The binder covers a short helical stretch, along with the neighbouring loops and strands, on a bacterial DUF2188 domain-containing protein. This surface mixes acidic side chains with an arginine, a tryptophan and a few aliphatic residues.

Target: MTKYEYYVVESSFVARVGLGTTERLMPDGSWEDYPDRWEVLTSGRLLESEEQASAKARQLFELSDKRDAEDRK

Starting antibody Fv: VH: EVQLLESGGGLVQPGGSLRLSCAASGFTFSKYAMSWVRQAPGKGLEWVSAINRNGDRIYYADSVKGRFTISRDNSKNTLYLQMNSLRAEDTAVYYCARSMVRDDTVIELWGRGTLVTVSS VL: QSVLTQPPSVSAAPGQKVTISCSGSSSLFRYNVVSWYQQLPGTAPKLLIYDSNKRPSGIPDRFSGSKSGTSATLGITGLQTGDEADYYCGTLDASKAQLVFGGGTKLTVL

Here is the predicted structure of the unmutated complex.
Amino acid sequence: MTKYEYYVVESSFVARVGLGTTERLMPDGSWEDYPDRWEVLTSGRLLESEEQASAKARQLFELSDKRDAEDRK
Amino acid sequence: EVQLLESGGGLVQPGGSLRLSCAASGFTFSKYAMSWVRQAPGKGLEWVSAINRNGDRIYYADSVKGRFTISRDNSKNTLYLQMNSLRAEDTAVYYCARSMVRDDTVIELWGRGTLVTVSS
Amino acid sequence: QSVLTQPPSVSAAPGQKVTISCSGSSSLFRYNVVSWYQQLPGTAPKLLIYDSNKRPSGIPDRFSGSKSGTSATLGITGLQTGDEADYYCGTLDASKAQLVFGGGTKLTVL
């Protein structure tokens, strides 16, 4: 079974890193291949759990939505 | 045919400068992170520098920081290495190197190399 | 000296098997993958093993890789004289944001 470490990268997105995999969490809940494994491992902040990663991702998506709504005003 | 072709090597005096080029062909250059890796005569491999696919993240070995500048031009499918303040210990074959598309920490394709000799 | 340690040389007879080690710290090897490169005399290196244990197309299955804890191992079975080469392990040193190679291992087939 693949085990992951979860990272928040530059307060912008959540990524997960496993053996041979690097992926970014998308707004629709899916994981997309993220080719810049180097960035995640060197610039990301390690999160304590998948639950913390999910909560952080929701926070980041909510902030992006609020910013987009404000810009349309 | 997939190829990486280095050029610009040669003989230069200490303190001098050279600019290496690497022409990429047969693949979509802008999808790949790129590196320069060097090998001094009779020695092992030494990673020199890397640049991500769109050029906004750049990394250097400690031995070359402040003297070498990596760059790329995706419209010309070309990777560059500007080498300034050259020293005798920079003498090496310099390889252009392409990372795997899905893991930029792994080098998948190597050029044939170009020789740089720094000597008085 | 490199943060990845390899023996300087190994040797074995044709048809035999050999392993080449690559030692690093546990922090270096956690979820960093290890790659292996073969450099035949007078040629550029080529990728032999990626993701610690996977072979690119065209690499025969007598080449294998593994990783555990603080060590990675390249295994070669059915040795041929054409396998005489230098072998390098490589990985990302995330603390420095730099790729690193081991010092290399010269394989002699006697």

The structures and binding outcomes described here were all computed, not measured. Numbering runs sequentially along each chain rather than by an antibody scheme. Binder residues are marked heavy or light, and unmarked residues belong to the target.

At the start, heavy Trp47, heavy Ala50, heavy Tyr59, CDR-H3 and CDR-L3 surrounded Trp38, while CDR-L1 reached Glu5. Each design made two swaps in the parent sequence, meaning the best one so far, so neither swap can be given sole responsibility for an outcome.

The first design changed heavy arginine 57 to asparagine and heavy aspartate 104 to asparagine, and predicted binding improved. In CDR-H3, heavy Asp104 had hydrogen bonded to the backbone of Arg37 and Trp38 while sitting near the like charge of Asp36. Asparagine kept those bonds and also bonded to Asp36, probably relieving repulsion. In CDR-H2, heavy 57 traded salt bridges with Glu10 and Glu39 for a hydrogen bond to Asp36, which heavy Asn52 now engaged too. Both swaps were carried forward.

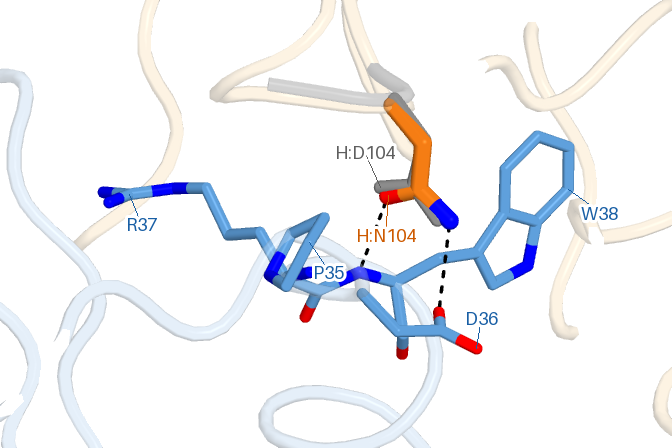
Heavy aspartate 104 (gray) to asparagine (orange), with target Pro35, Asp36, Arg37 and Trp38 in blue. These views use one predicted model apiece and draw its polar contacts as dashes; some don't hold up in repeat predictions, and the text doesn't count them.

Heavy aspartate 103 to valine with light leucine 92 to glutamate was predicted to impair binding severely. The complex could not be modelled reliably, leaving the new contacts unknown. Light Leu92 in CDR-L3 had rested against Trp38 and Leu41, where a charge would plausibly be costly to bury.

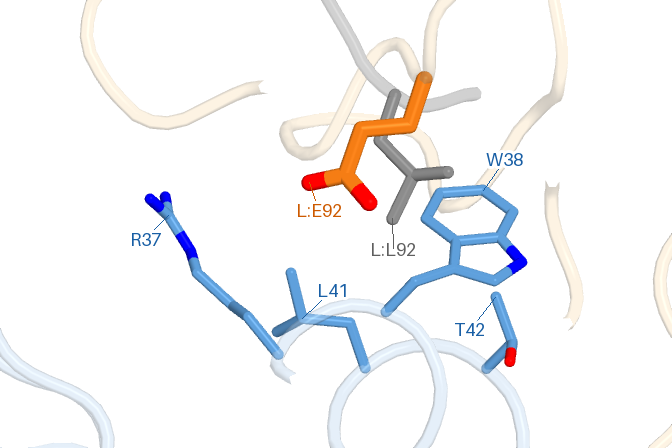
Light leucine 92 to glutamate, with Trp38 and Leu41.

With heavy aspartate 103 to asparagine and light tyrosine 31 to proline, the modelled interaction got stronger. Heavy 103 went from grazing Arg37 to lying against it. In CDR-L1, proline gave up the tyrosine's hydrogen bonds to Glu5 and Arg37, while light Val33 gained contact with Leu19. A compact, rigid residue may have let the loop settle better. This became the parent sequence.

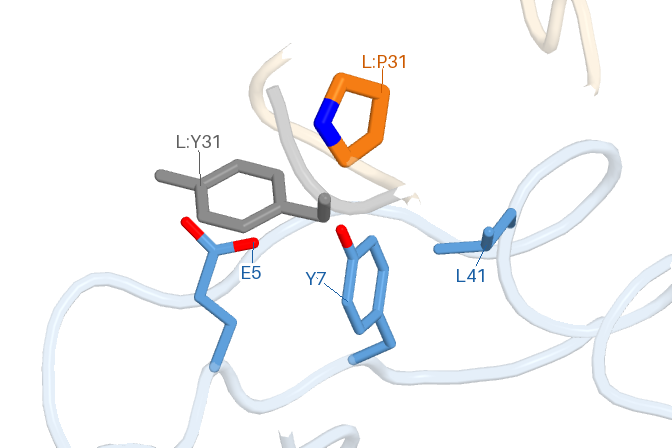
Light tyrosine 31 to proline, near Glu5, Tyr7 and Leu41.

Next came heavy threonine 105 to alanine and light proline 31 to tyrosine, which greatly reduced predicted binding. The tyrosine regained contact with Glu5 and Arg37, but alanine only brushed Trp38, where threonine had fitted against both Arg37 and Trp38. Losing that central packing probably contributed, and neither swap was kept.

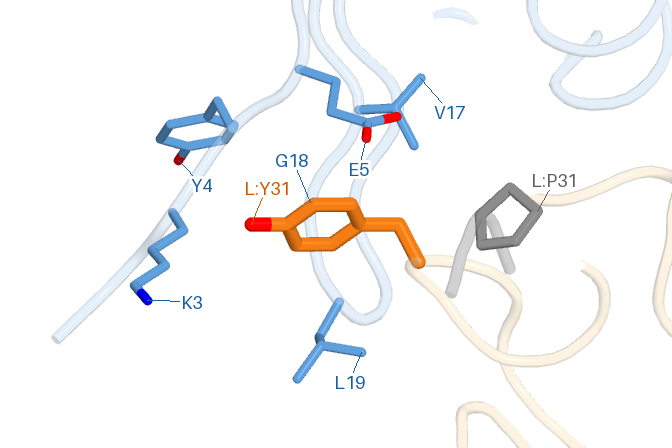
Light proline 31 to tyrosine near Lys3 and Glu5, with the old binder laid onto the new pose.

The design carrying heavy asparagine 57 to serine and light alanine 97 to leucine was predicted to bind much more weakly. Serine, perhaps too short, lost the hydrogen bond to Asp36. Leucine in CDR-L3 touched Thr42 just as alanine had, so its extra bulk found no new partner.

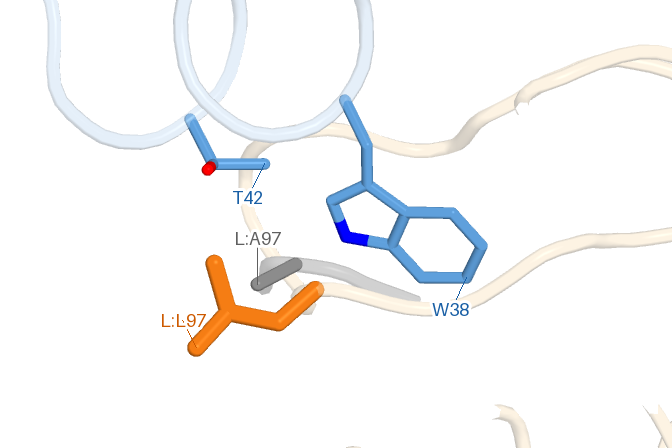
Light alanine 97 to leucine, beside Trp38 and Thr42.

Changing heavy arginine 53 to phenylalanine and light proline 31 to tryptophan weakened the modelled interaction. Heavy 53 stayed against Pro35, while the tryptophan spread over Lys3 to Glu5 and Val17 to Leu19, hydrogen bonding with Glu5 and Arg37. These more extensive contacts do not explain the decline.

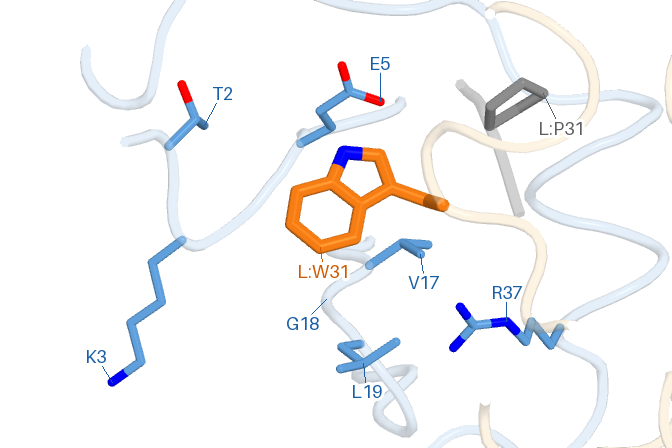
Light proline 31 to tryptophan, with Lys3, Glu5, Leu19 and Arg37.

Heavy tyrosine 59 to threonine and light proline 31 to serine left predicted binding essentially unchanged. Threonine still met Trp38, and serine hydrogen bonded to Glu5 and Tyr7, but heavy Asn57 lost its bond to Asp36. Gains and losses may have cancelled, and the parent sequence was retained.

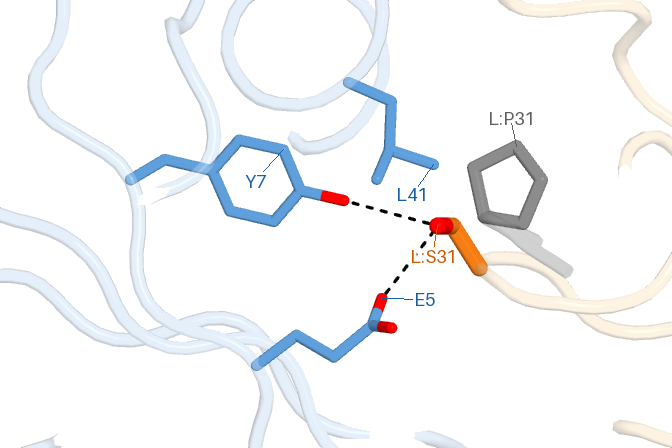
Light proline 31 to serine, near Glu5 and Tyr7.

Light proline 31 to isoleucine plus light leucine 99 to isoleucine was predicted to impair binding. Light Ile31 reached Glu5, Val17 and Gly18 and made a backbone hydrogen bond with Arg37, while light 99 remained against Trp38. The contacts show no clear cause, though isoleucine's different branching may fit less well.

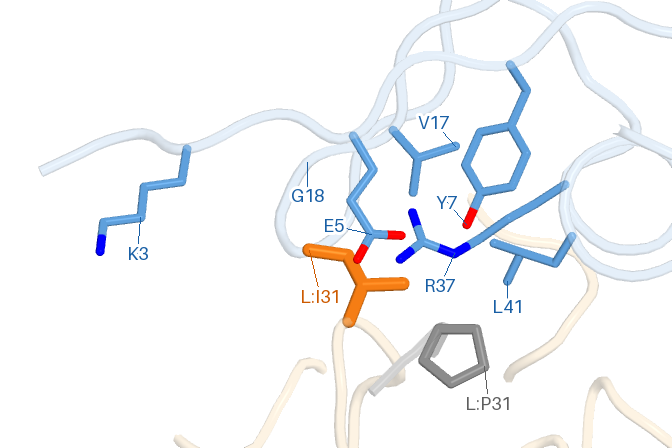
Light proline 31 to isoleucine, with Glu5, Val17, Gly18 and Arg37.

After heavy arginine 102 to serine and heavy asparagine 104 to histidine, the modelled interaction was far weaker. Serine removed the salt bridge to Asp33. Histidine still lay against Asp36 and Trp38, but lacked asparagine's hydrogen bonds to Asp36 and the backbone of Arg37 and Trp38. CDR-H3 had apparently lost much of its polar anchoring.

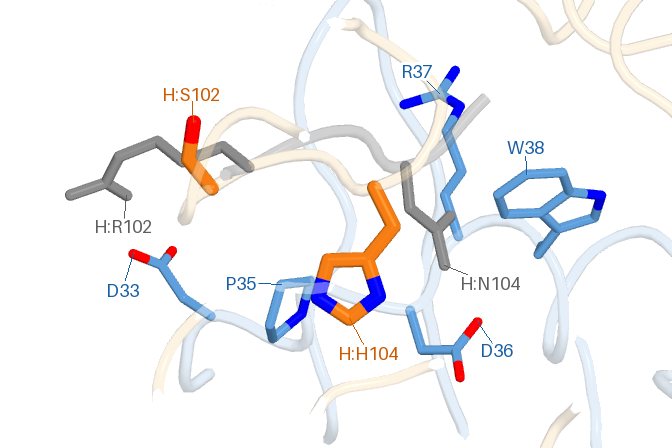
Heavy asparagine 104 to histidine and heavy arginine 102 to serine, with Asp33 and Pro35 through Trp38.

Light serine 52 to asparagine and light alanine 97 to asparagine gave a design predicted to bind more tightly. Light Asn97 kept the Thr42 contact and added a hydrogen bond to Trp38, although light Ala94 left Leu41. Light Asn52 in CDR-L2 only skimmed Leu19, making the new bond the likelier explanation. Both swaps entered the parent sequence.

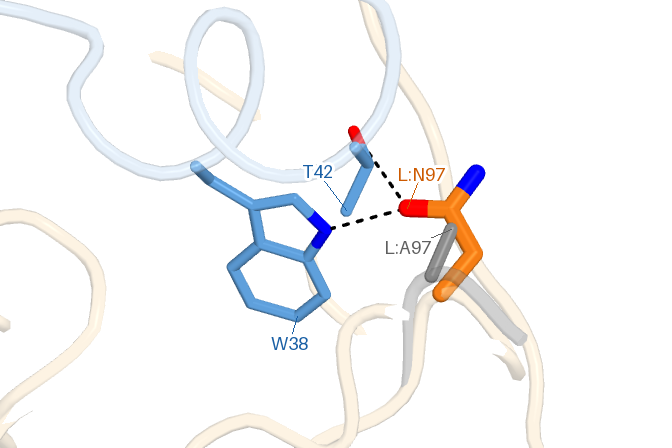
Light alanine 97 to asparagine, beside Trp38 and Thr42.

Heavy alanine 50 to serine with light aspartate 51 to histidine reduced predicted binding. Serine stayed against Trp38 and histidine made firmer contact with Gly20, but Arg37 lost its packing with heavy Asn103 and its hydrogen bond with light Asn32. Those losses, or a hydroxyl in the tryptophan's pocket, could account for the result.

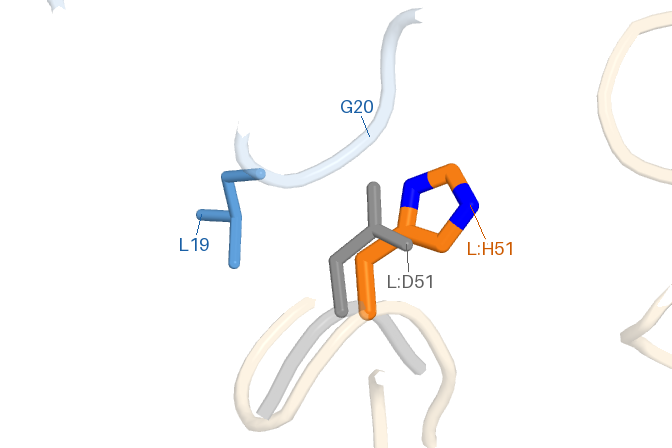
Light aspartate 51 to histidine, near Leu19 and Gly20.

The next swaps were heavy asparagine 104 to aspartate and light arginine 30 to glycine, and the modelled interaction got weaker. Aspartate kept the bonds to the target backbone but returned a negative charge beside Asp36, which lost its bond to heavy Asn57. Glycine removed a salt bridge with Glu5. Both changes probably worsened the charge match.

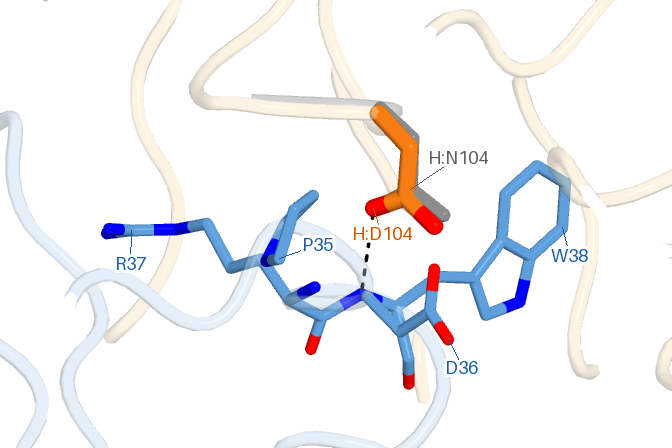
Heavy asparagine 104 to aspartate, with Asp36, Arg37 and Trp38.

Combining heavy asparagine 57 to tyrosine with heavy threonine 105 to serine sharply reduced predicted binding. No trustworthy placement of the binder emerged. The original residues had bonded to Asp36 and lain against Arg37 and Trp38, respectively, so adjacent supports may have been disturbed together.

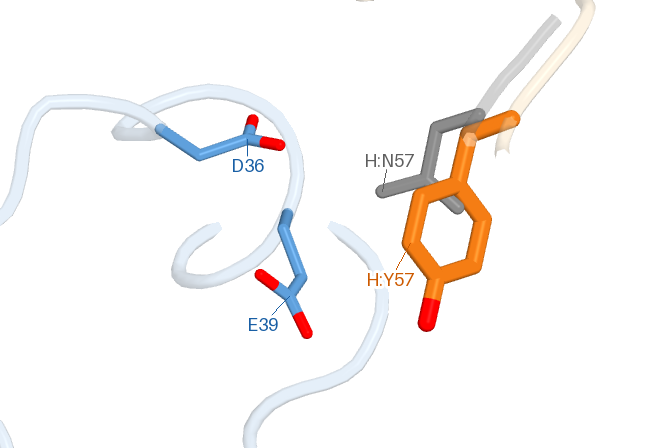
Heavy asparagine 57 to tyrosine, with Asp36 and Glu39.

With light arginine 30 to tyrosine and light asparagine 97 to arginine, the Fv was predicted to bind more weakly. Tyrosine replaced the Glu5 salt bridge with a hydrogen bond and packing. Arginine bonded to the Thr42 backbone instead of Trp38, suggesting that the new polar contacts were poorer substitutes.

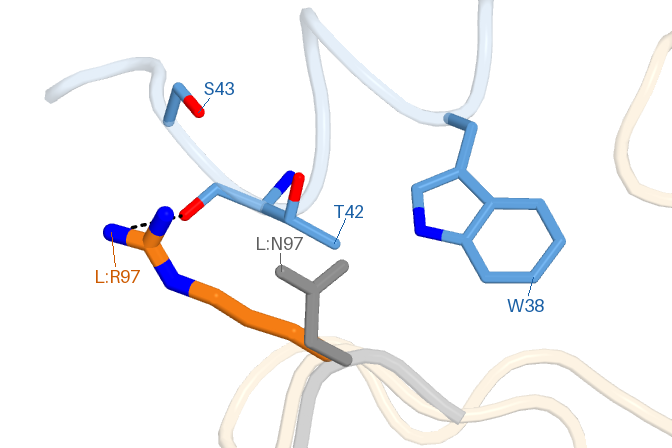
Light asparagine 97 to arginine, near Trp38, Thr42 and Ser43.

Heavy asparagine 104 to tyrosine and light leucine 99 to isoleucine made the modelled interaction much weaker. Tyrosine leaned on Pro35 and Asp36 but lost asparagine's hydrogen bonds and its contact with Trp38, probably because the ring was too large for the site. Light Ile99 still touched Trp38, while light Asn32 let go of Arg37 and Leu41.

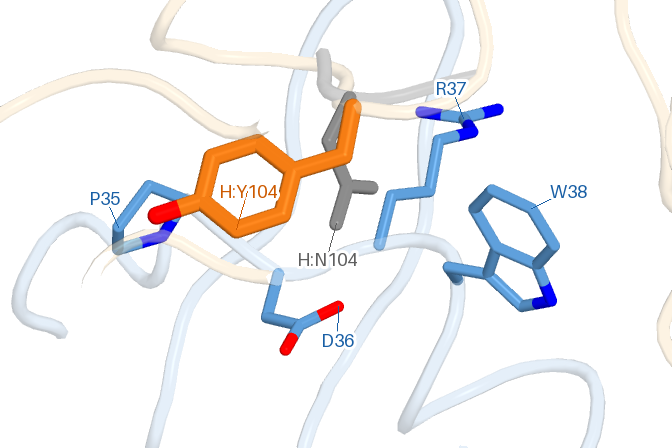
Heavy asparagine 104 to tyrosine, with Pro35 through Trp38.

Pairing heavy alanine 50 to valine with light asparagine 97 to tyrosine was predicted to impair binding. Valine stayed against Trp38, possibly crowding it. Like arginine before it, tyrosine at light 97 exchanged the hydrogen bond to Trp38 for one to the Thr42 backbone.

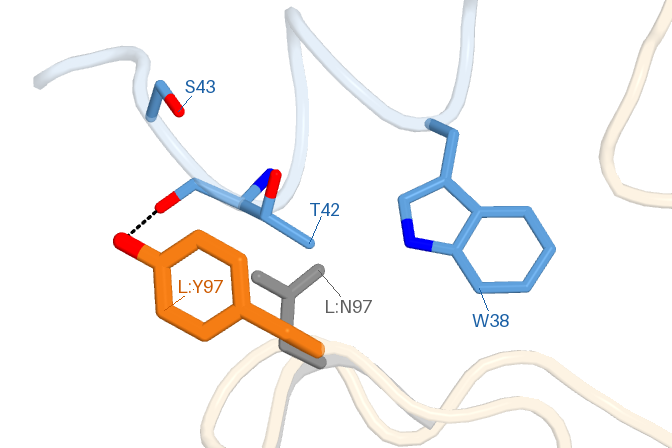
Light asparagine 97 to tyrosine, near Trp38, Thr42 and Ser43.

For heavy arginine 53 to aspartate and heavy asparagine 103 to arginine, predicted binding fell steeply. Heavy 53 lost Pro35, and heavy 103 moved from Arg37 to Gly20. Heavy Thr105 and light Asn32 also lost their hold on Arg37. Placing an aspartate near this acidic stretch may have added to the cost.

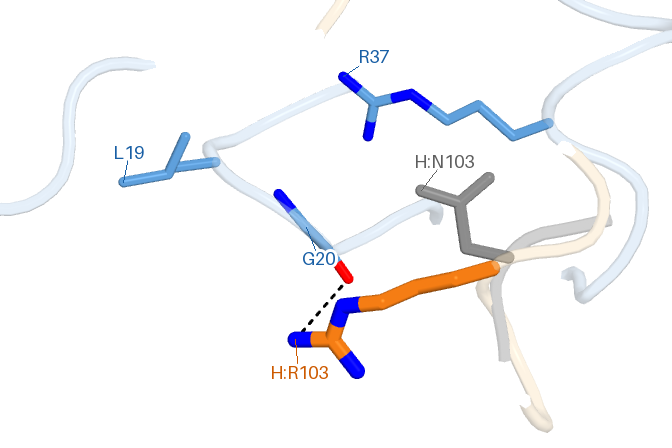
Heavy asparagine 103 to arginine, with Leu19, Gly20 and Arg37.

Heavy tyrosine 59 to leucine together with heavy asparagine 104 to valine was predicted to bind far more weakly. The modelled complex was too uncertain to yield contacts. Both original residues had bordered Trp38, and a valine side chain cannot supply asparagine's hydrogen bonds.

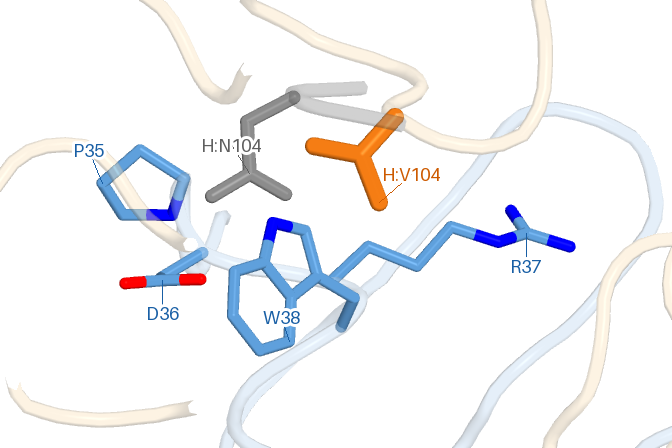
Heavy asparagine 104 to valine, with Pro35 through Trp38.

The best design overall was the tenth, which had a confidently modelled interface and was predicted to bind far more tightly than the start. It carried new asparagines at heavy 57, 103 and 104 and at light 52 and 97, plus proline at light 31.

Final sequence: VH: EVQLLESGGGLVQPGGSLRLSCAASGFTFSKYAMSWVRQAPGKGLEWVSAINRNGDNIYYADSVKGRFTISRDNSKNTLYLQMNSLRAEDTAVYYCARSMVRNNTVIELWGRGTLVTVSS VL: QSVLTQPPSVSAAPGQKVTISCSGSSSLFRPNVVSWYQQLPGTAPKLLIYDNNKRPSGIPDRFSGSKSGTSATLGITGLQTGDEADYYCGTLDASKNQLVFGGGTKLTVL

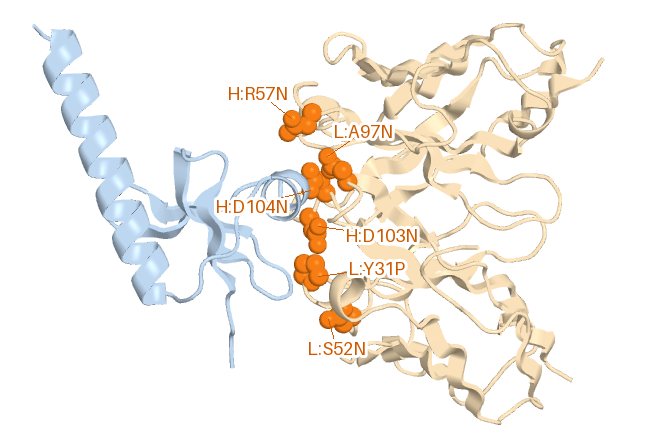
The whole final complex, with the target pale blue, the binder pale orange and side chains that differ from the start as orange spheres.

On this target, the predictions favor enclosing Trp38 and offering Asp36 neutral hydrogen bond partners. The enclosure uses heavy Trp47, a small heavy Ala50, heavy Tyr59, heavy Thr105, light Leu92 and light Leu99, with light Asn97 bonding to the tryptophan. Asparagines at heavy 52, 57 and 104 engage Asp36, and every design that replaced either of the last two fared worse. Heavy Asn103 and light Asn32 hold Arg37, while heavy Arg102 and light Arg30 pair with Asp33 and Glu5.

Bearing in mind that the swaps came in pairs, the predictions argue against acidic residues near Asp36 or in the tryptophan's pocket, against trimming heavy Thr105, and against bulky side chains at heavy 104 or light 97. At light 31 they favor a compact proline or serine, even though larger residues touched more of the target.